# Minibinder substitutions against superoxide dismutase

Target, superoxide dismutase from Terrisporobacter: MAIIHGNKDNPSIRGEVLFYQLDDGVYIKAYIIGIPDTNSKGEPTKFHGFHIHERGDCTIDKSEDPFPSVGSHFNPNNNIHPFHSGDLPPILSANGIGILSVFTNSFRVIDILERSIILHEDRDDFTSQPSGMSGKKIACGVILPYHY

Starting binder, 79 residues: GYGFVTRDYLEDHYDSLMDYAKEDLSFFVYMWEHQRIWLNEYLEELEEEGNEETYELALYIKNELQKKYDKAKEELRRQ

Structure prediction before any mutation:
Amino acid sequence: MAIIHGNKDNPSIRGEVLFYQLDDGVYIKAYIIGIPDTNSKGEPTKFHGFHIHERGDCTIDKSEDPFPSVGSHFNPNNNIHPFHSGDLPPILSANGIGILSVFTNSFRVIDILERSIILHEDRDDFTSQPSGMSGKKIACGVILPYHY
Amino acid sequence: GYGFVTRDYLEDHYDSLMDYAKEDLSFFVYMWEHQRIWLNEYLEELEEEGNEETYELALYIKNELQKKYDKAKEELRRQ
């Protein structure tokens, strides 16, 4: 499970991402609120890049690069975007709310523990390197074990 | 549960997907394939709760997007 928190410019972003290990893959459920209607350039935005990054360090520093310590997209097989193991479908925000359910066989839950999940301000174009031109990272969560 | 889902959310969600279907048909197809998963779960929850008004709206939205999706899939196949 990851608890999502916004960066300093987007403090209203809150959410959770659940990762269920199934026999043949991982079922992911995301719920995020407080997502802005415009990006940092003032442009309307509805689709947000959504990726697992290498390092689970959601530390915010004073630099212009929010969450600078998360590293690159999780990519154990040395693929290119959008085929990194950590490349997930974008979040569609509507009325500040983003909901996603997705199944993937690109990893097991144990492979992504203590890594980060990142929401971007802009749409993933599914072709540009390294991140699909998804813009700034606006929210981050560390992926941790979840127990009942 | 999906108790946080409002009528305003459902309408904005519908409008957003329909608008992007006009701009990028393959992106719309991809997004709907993922978005219908949670929406079907939501419809089951609404039915169990007896929330008839919201159920009817959510079902209408799902059916319209699914019709658009079926037409989009056929159009992409012809290309």

The target site combined a strand surface (Tyr27, Lys29, Tyr31, Ile97, Ile99, Ser101) with loops bearing Lys46, Phe47, Pro89 to Asn95, and Arg123 to Phe126. The binder met it with an N-terminal loop and two helices. All structures were modeled, and every binding outcome was a prediction drawn from those models, not a measurement.

Each design added binder substitutions to the running best, initially the starting sequence, and was compared with it. Substitutions were carried forward only where stated.

## The two helices

Tyrosine 9 to phenylalanine, histidine 13 to threonine and isoleucine 37 to histidine: predicted binding went down sharply. Phe9 kept the contacts with target Ala94, Ile97 and Ile99, but Thr13 only grazed target Leu92, and His37 lost target Tyr27. Binder Asp12 also lost its salt bridge to target Lys46. Thinner packing on both helices may have contributed.

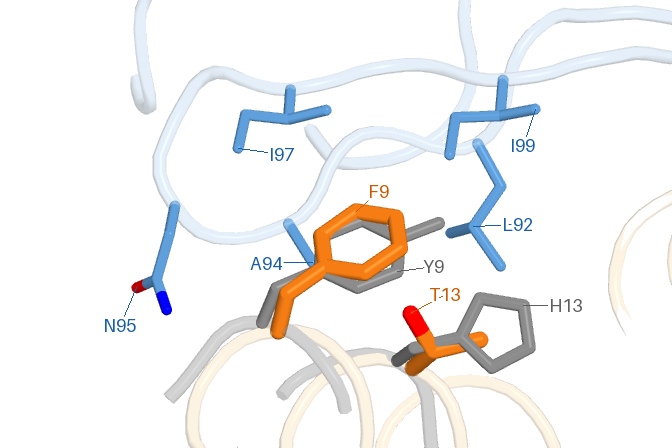
Tyrosine 9 to phenylalanine and histidine 13 to threonine (old side chains gray, new orange) near target Leu92, Ala94 and Ile97 (blue). Each close-up shows one of several predicted models, with close polar atoms joined by dashes; a bond that most other predictions lack is treated as absent in the text.

The variant with tyrosine 20 to glutamate and glutamine 35 to glutamate was predicted to be beneficial, and became the running best. Glu20 still lay against target Phe47 and added a salt bridge to Arg123, while Glu35 gave up a hydrogen bond to the backbone of target Ile99. Binder Tyr2 gained contact with that isoleucine, and Asp12 lost contacts. The new charge pair plausibly outweighed the losses, though neither substitution was tested alone.

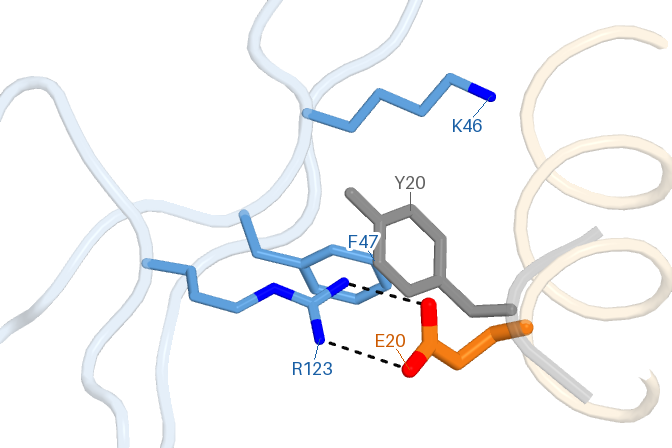
Tyrosine 20 to glutamate, with target Lys46, Phe47 and Arg123.

With aspartate 8 to glutamate and tyrosine 30 to phenylalanine, the binder was expected to bind far less strongly than the running best. Asp8 had only brushed target Asn95, whereas Tyr30 had rested on target Pro89 and Phe126. No reliable complex emerged, and the old contacts did not explain why such mild changes cost so much.

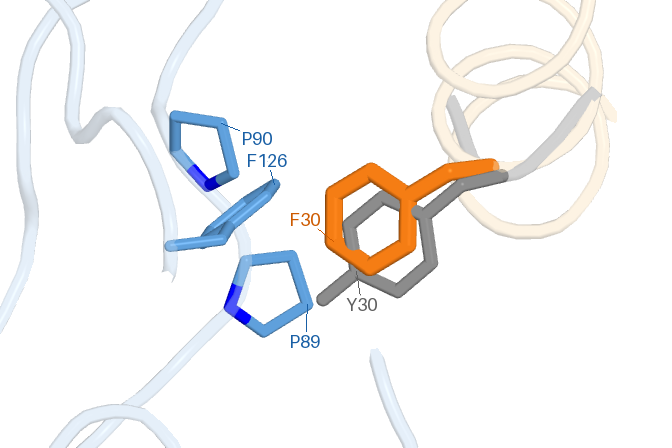
Tyrosine 30 to phenylalanine, overlaid on the earlier pose by target Pro89, Pro90 and Phe126.

Serine 16 to isoleucine and glutamate 20 to lysine brought a large predicted loss in complex formation. The binder could not be placed with confidence. Ser16 had made little contact, but Glu20 had paired with target Arg123, which a lysine would probably repel.

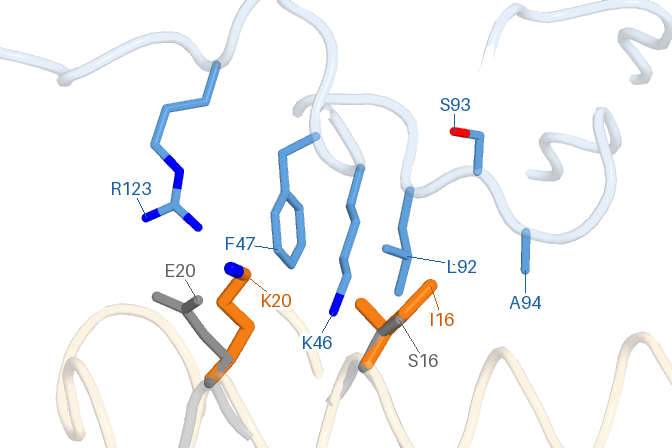
Glutamate 20 to lysine and serine 16 to isoleucine, overlaid on the earlier pose by target Phe47, Leu92 and Arg123.

Phenylalanine 27 to leucine and glutamate 35 to proline: modeled binding fell steeply, leaving the pose uncertain. The binder's Phe27 ring had touched target Phe47, Pro90, Arg123 and Phe126. Leucine may have covered that patch poorly, and proline, lacking a backbone amide hydrogen, may have disrupted helix 2.

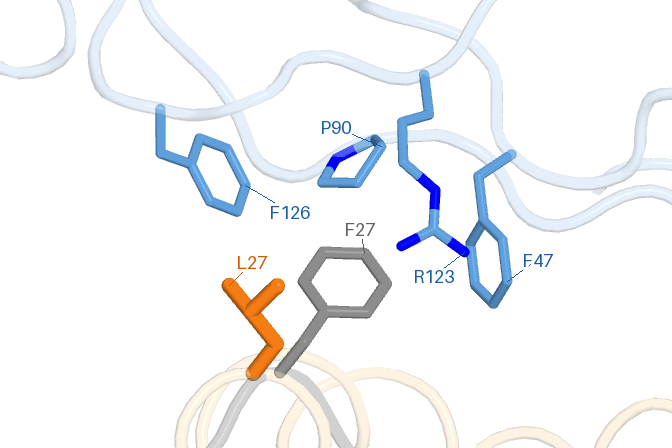
Phenylalanine 27 to leucine, overlaid on the earlier pose by target Phe47, Pro90, Arg123 and Phe126.

## The N-terminal loop and the aromatic contacts

For phenylalanine 4 to tryptophan, tyrosine 9 to arginine and isoleucine 37 to valine, the computed verdict was strongly detrimental. No dependable structure resulted. Binder Phe4 and Tyr9 had both covered target Ile97 and Ile99, a nonpolar patch that might suit neither a bulkier ring nor a charge. Ile37 had met target Tyr27 and Ser101.

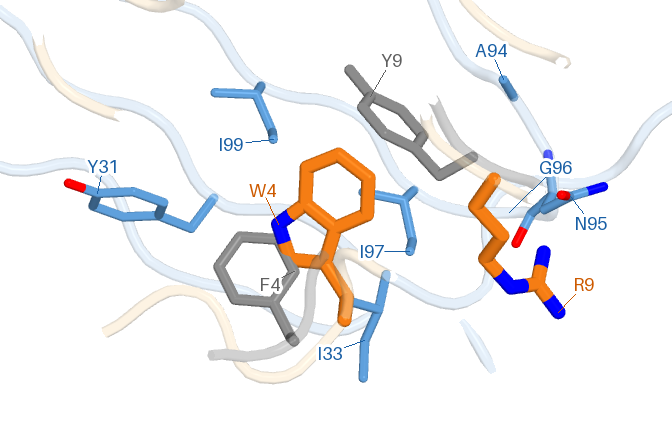
Tyrosine 9 to arginine and phenylalanine 4 to tryptophan, overlaid on the earlier pose by target Tyr31, Ile97 and Ile99.

The design with leucine 17 to alanine and tyrosine 30 to phenylalanine was predicted to bind much more weakly, with no settled placement. Alanine was probably too short to reach target Leu92 as leucine had. However, both designs containing Phe30 fared badly, so the missing hydroxyl was also suspect.

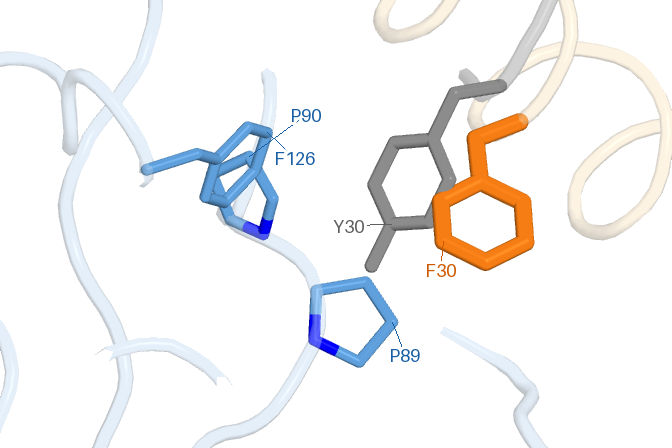
Tyrosine 30 to phenylalanine, superimposed on the earlier pose beside target Pro89 and Phe126.

Tyrosine 2 to phenylalanine, phenylalanine 4 to glycine and phenylalanine 27 to tyrosine gave a predicted gain, and all three were carried forward. Binder Tyr27 stayed against target Phe47, Arg123 and Phe126 and added a hydrogen bond to the Asp124 backbone. Gly4 traded ring packing for a backbone hydrogen bond to target Tyr31, and Phe2 kept target Ile99. The new bonds may have helped, although binder Glu41 lost its salt bridge to target Lys29.

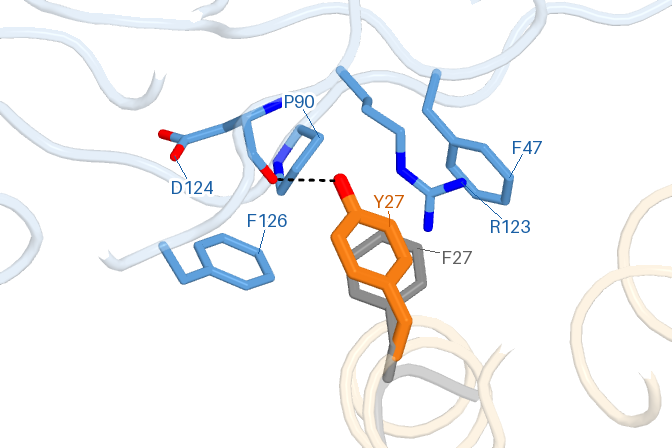
Phenylalanine 27 to tyrosine, with target Phe47, Arg123, Asp124 and Phe126.

## Around target Phe47 and Leu92

Aspartate 12 to glutamate and glutamate 20 to tyrosine: predicted binding went down. The longer Glu12 formed a salt bridge with target Lys46 but also approached the like charge of target Asp37. Tyr20 replaced the salt bridge to target Arg123 with packing and a hydrogen bond. Either electrostatic change could have been responsible.

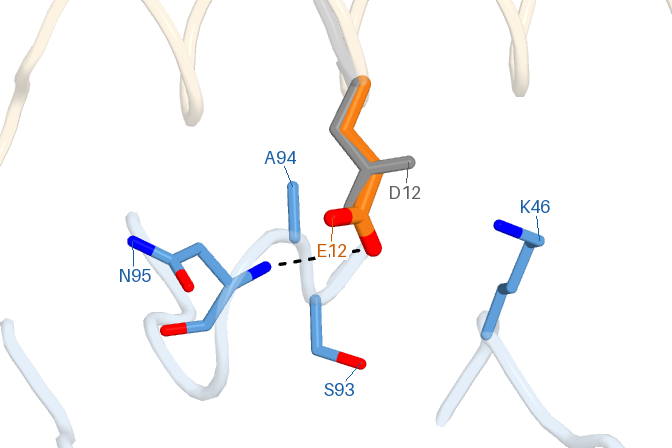
Aspartate 12 to glutamate, with target Lys46, Ala94 and Asn95.

Histidine 13 to phenylalanine with glutamate 35 to arginine was computed to be highly detrimental. Phe13 still touched target Leu92, while Arg35 left that leucine and hydrogen-bonded to the backbone of target Pro90. These modest shifts did not account for the size of the drop.

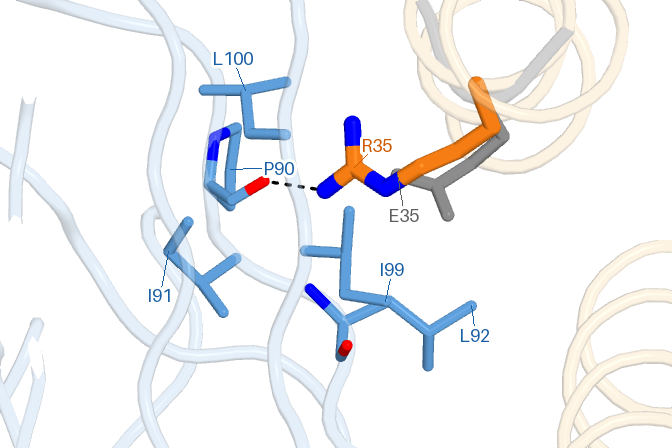
Glutamate 35 to arginine, with target Pro90, Leu92 and Ile99.

With tyrosine 30 to leucine, methionine 31 to aspartate and histidine 34 to valine, expected binding was far weaker than for the running best, and no convincing complex formed. The original residues had together covered target Phe47, Pro89, Pro90 and Phe126. Smaller side chains and a carboxylate likely matched those nonpolar rings poorly.

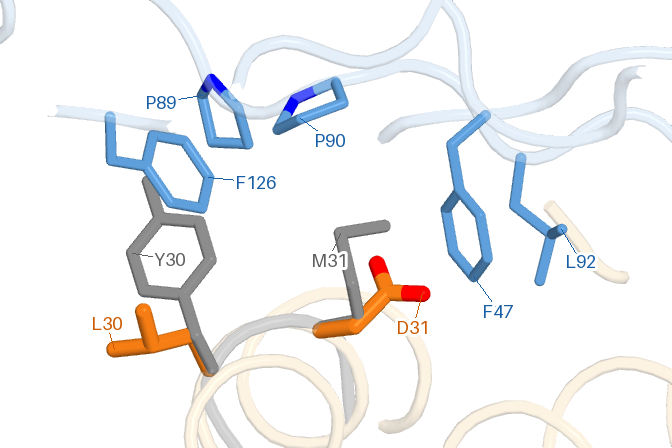
Tyrosine 30 to leucine and methionine 31 to aspartate, overlaid on the earlier pose by target Phe47, Pro89 and Phe126.

Phenylalanine 2 to histidine, glutamate 20 to isoleucine and glutamate 41 to glycine produced a large modeled loss, with the binder's position unresolved. The substitutions put a more polar ring by target Ile99, removed the charge facing target Arg123, and deleted the side chain bonded to target Tyr27 and Ser101. Their effects could not be separated.

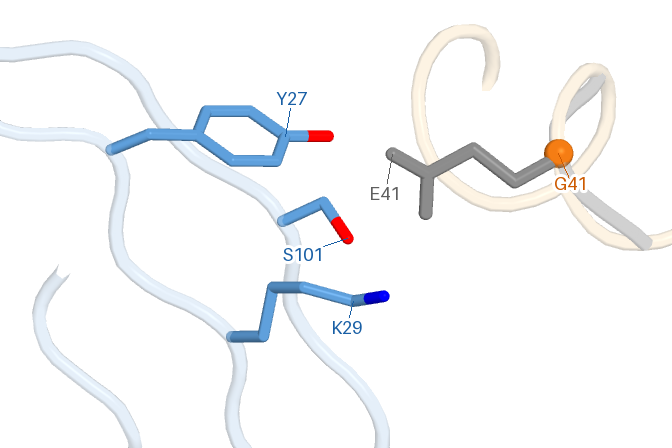
Glutamate 41 to glycine, overlaid on the earlier pose by target Tyr27, Lys29 and Ser101.

Aspartate 24 to asparagine and methionine 31 to tryptophan: computed binding dropped heavily, without a trustworthy pose. Flexible Met31 had fitted against target Phe47 and Pro90, where tryptophan may have been too bulky. Asp24 had scarcely reached target Arg123, though its charge might still have mattered.

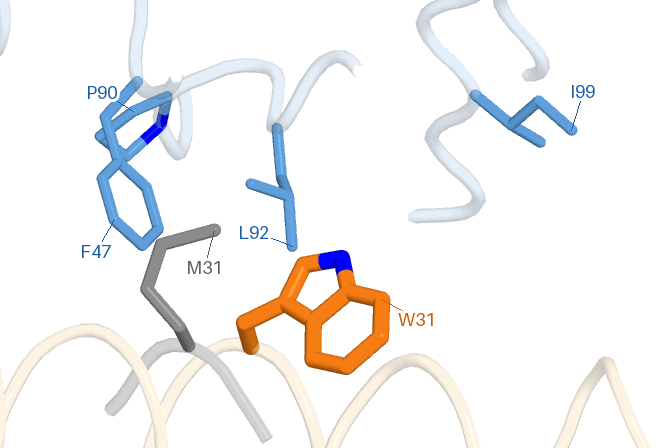
Methionine 31 to tryptophan, overlaid on the earlier pose by target Phe47, Pro90 and Leu92.

## The middle of helix 1 and the target strands

For serine 16 to isoleucine and isoleucine 37 to valine, the predicted verdict was beneficial, and both were kept. Ser16 had contacted only target Lys46, whereas Ile16 spanned target Lys46, Phe47, Leu92 and Ala94. Val37 retained target Ser101 but lost target Tyr27. Broader nonpolar packing at position 16 was the likelier source of the gain, which also suggested that Lys20 had harmed the earlier Ile16 design.

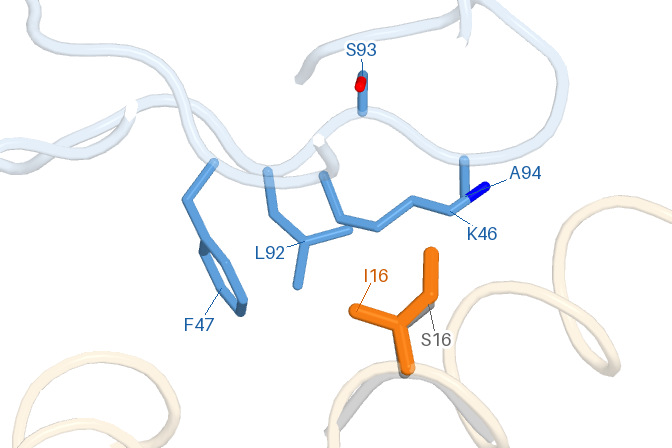
Serine 16 to isoleucine, with target Lys46, Phe47, Leu92 and Ala94.

The variant with glycine 4 to alanine and glutamate 41 to alanine was predicted to bind less strongly than the running best. Ala4 kept the backbone hydrogen bond and added packing against target Tyr31 and Ile97. Ala41 lost the hydrogen bonds to target Tyr27 and Ser101, and binder Asp12 lost target Ala94 and Asn95. These losses apparently outweighed the extra packing.

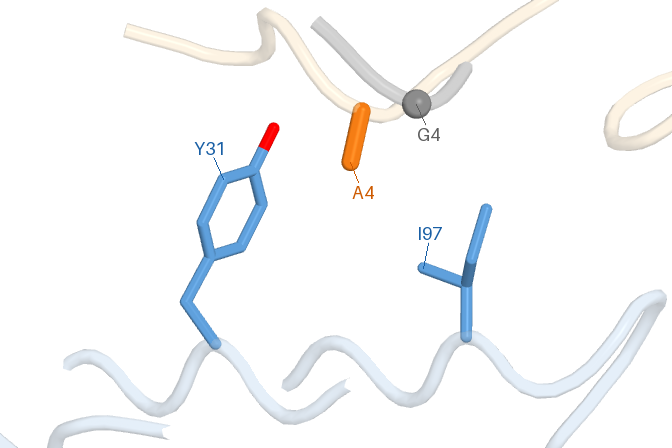
Glycine 4 to alanine, with target Tyr31 and Ile97.

## The target's Arg123 and Asn95 loops

Histidine 13 to methionine, leucine 17 to methionine and glutamate 20 to aspartate led to a large computed loss and an ill-defined complex. His13 and Leu17 had both leaned on target Leu92, which flexible methionines may have held less well. Aspartate kept the charge but perhaps lacked the reach to target Arg123.

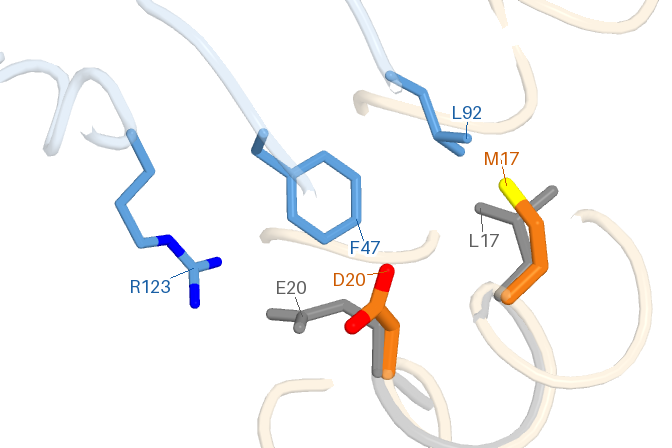
Glutamate 20 to aspartate and leucine 17 to methionine, overlaid on the earlier pose by target Phe47, Leu92 and Arg123.

Threonine 6 to asparagine and tyrosine 27 to isoleucine: predicted binding went far down, and the placement was unreliable. Thr6 had only skimmed target Asn95. The likelier cost was losing the binder's Tyr27, with its ring against target Phe47 and Phe126 and its bond to the Asp124 backbone.

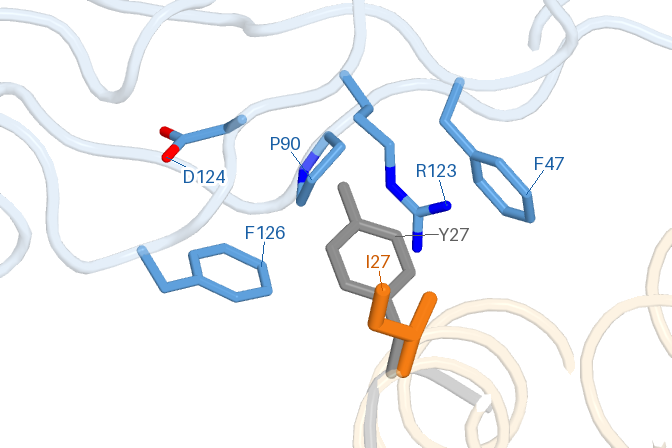
Tyrosine 27 to isoleucine, overlaid on the earlier pose by target Phe47, Asp124 and Phe126.

Tyrosine 27 to glutamine with tryptophan 38 to methionine was modeled as severely detrimental, yielding no clear binding mode. Glutamine can form hydrogen bonds but probably could not replace the ring's packing, and methionine offered less surface than Trp38 had presented to target Ile99.

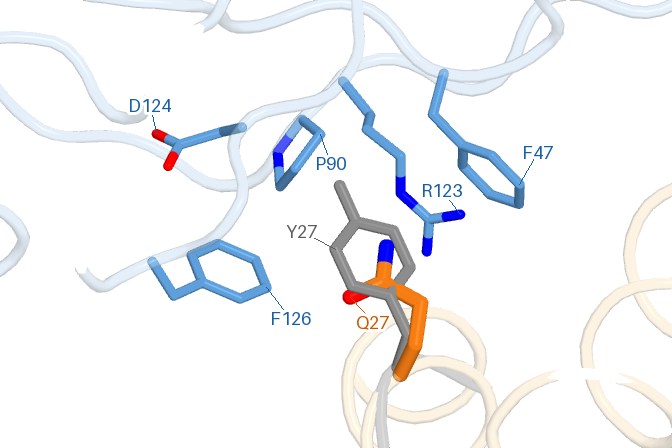
Tyrosine 27 to glutamine, overlaid on the earlier pose by target Phe47, Arg123 and Phe126.

With aspartate 8 to asparagine, tyrosine 9 to arginine and glutamate 35 to aspartate, the binder was expected to bind far less strongly, and its pose was in doubt. Asp8 had been peripheral, but Tyr9 had lain on target Ala94, Asn95 and Ile97, and Glu35 on target Leu92. Both Arg9 designs fared badly, suggesting a poor fit for that charge, though neither isolated it.

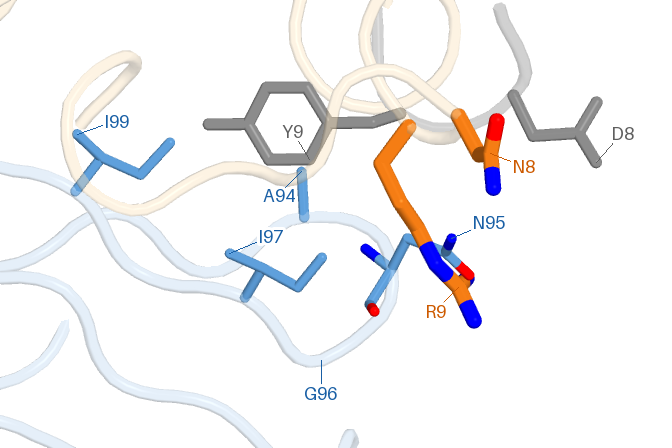
Tyrosine 9 to arginine and aspartate 8 to asparagine, overlaid on the earlier pose by target Ala94, Asn95 and Ile97.

## The whole interface

Best design overall: GFGGVTRDYLEDHYDILMDEAKEDLSYFVYMWEHERVWLNEYLEELEEEGNEETYELALYIKNELQKKYDKAKEELRRQ

It carried Phe2, Gly4, Ile16, Glu20, Tyr27, Glu35 and Val37. Its interface was modeled with confidence, and its predicted binding was far better than that of the starting binder.

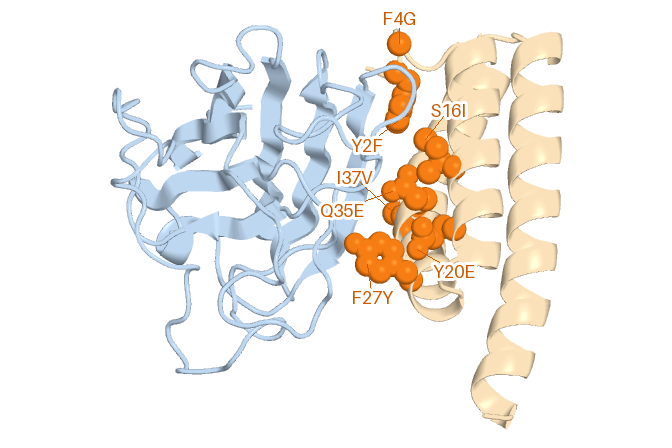
The final complex, with the target pale blue, the binder pale orange and side chains that differ from the start as orange spheres.

Because substitutions came in groups, preferences at single positions remained inferences. Around target Phe47 and Arg123, the predictions favored glutamate at binder position 20 for the salt bridge, and an aromatic ring at 27, with tyrosine adding a hydrogen bond to the target backbone. Around target Leu92, they favored nonpolar Ile16 alongside binder His13, Leu17 and Glu35. Binder Tyr30, Met31 and His34 covered the target's Pro89 and Pro90.

Along the strands and the adjoining loop, the favored binder had aromatic residues at 2, 9 and 38, and hydrogen bonds from Asp12, Glu41 and the Gly4 backbone. The predictions disfavored designs with positive charge at binder positions 9, 20 or 35, a nonaromatic residue at 27, charge or extra bulk at 31, proline at 35, or a truncated side chain at 17 or 41.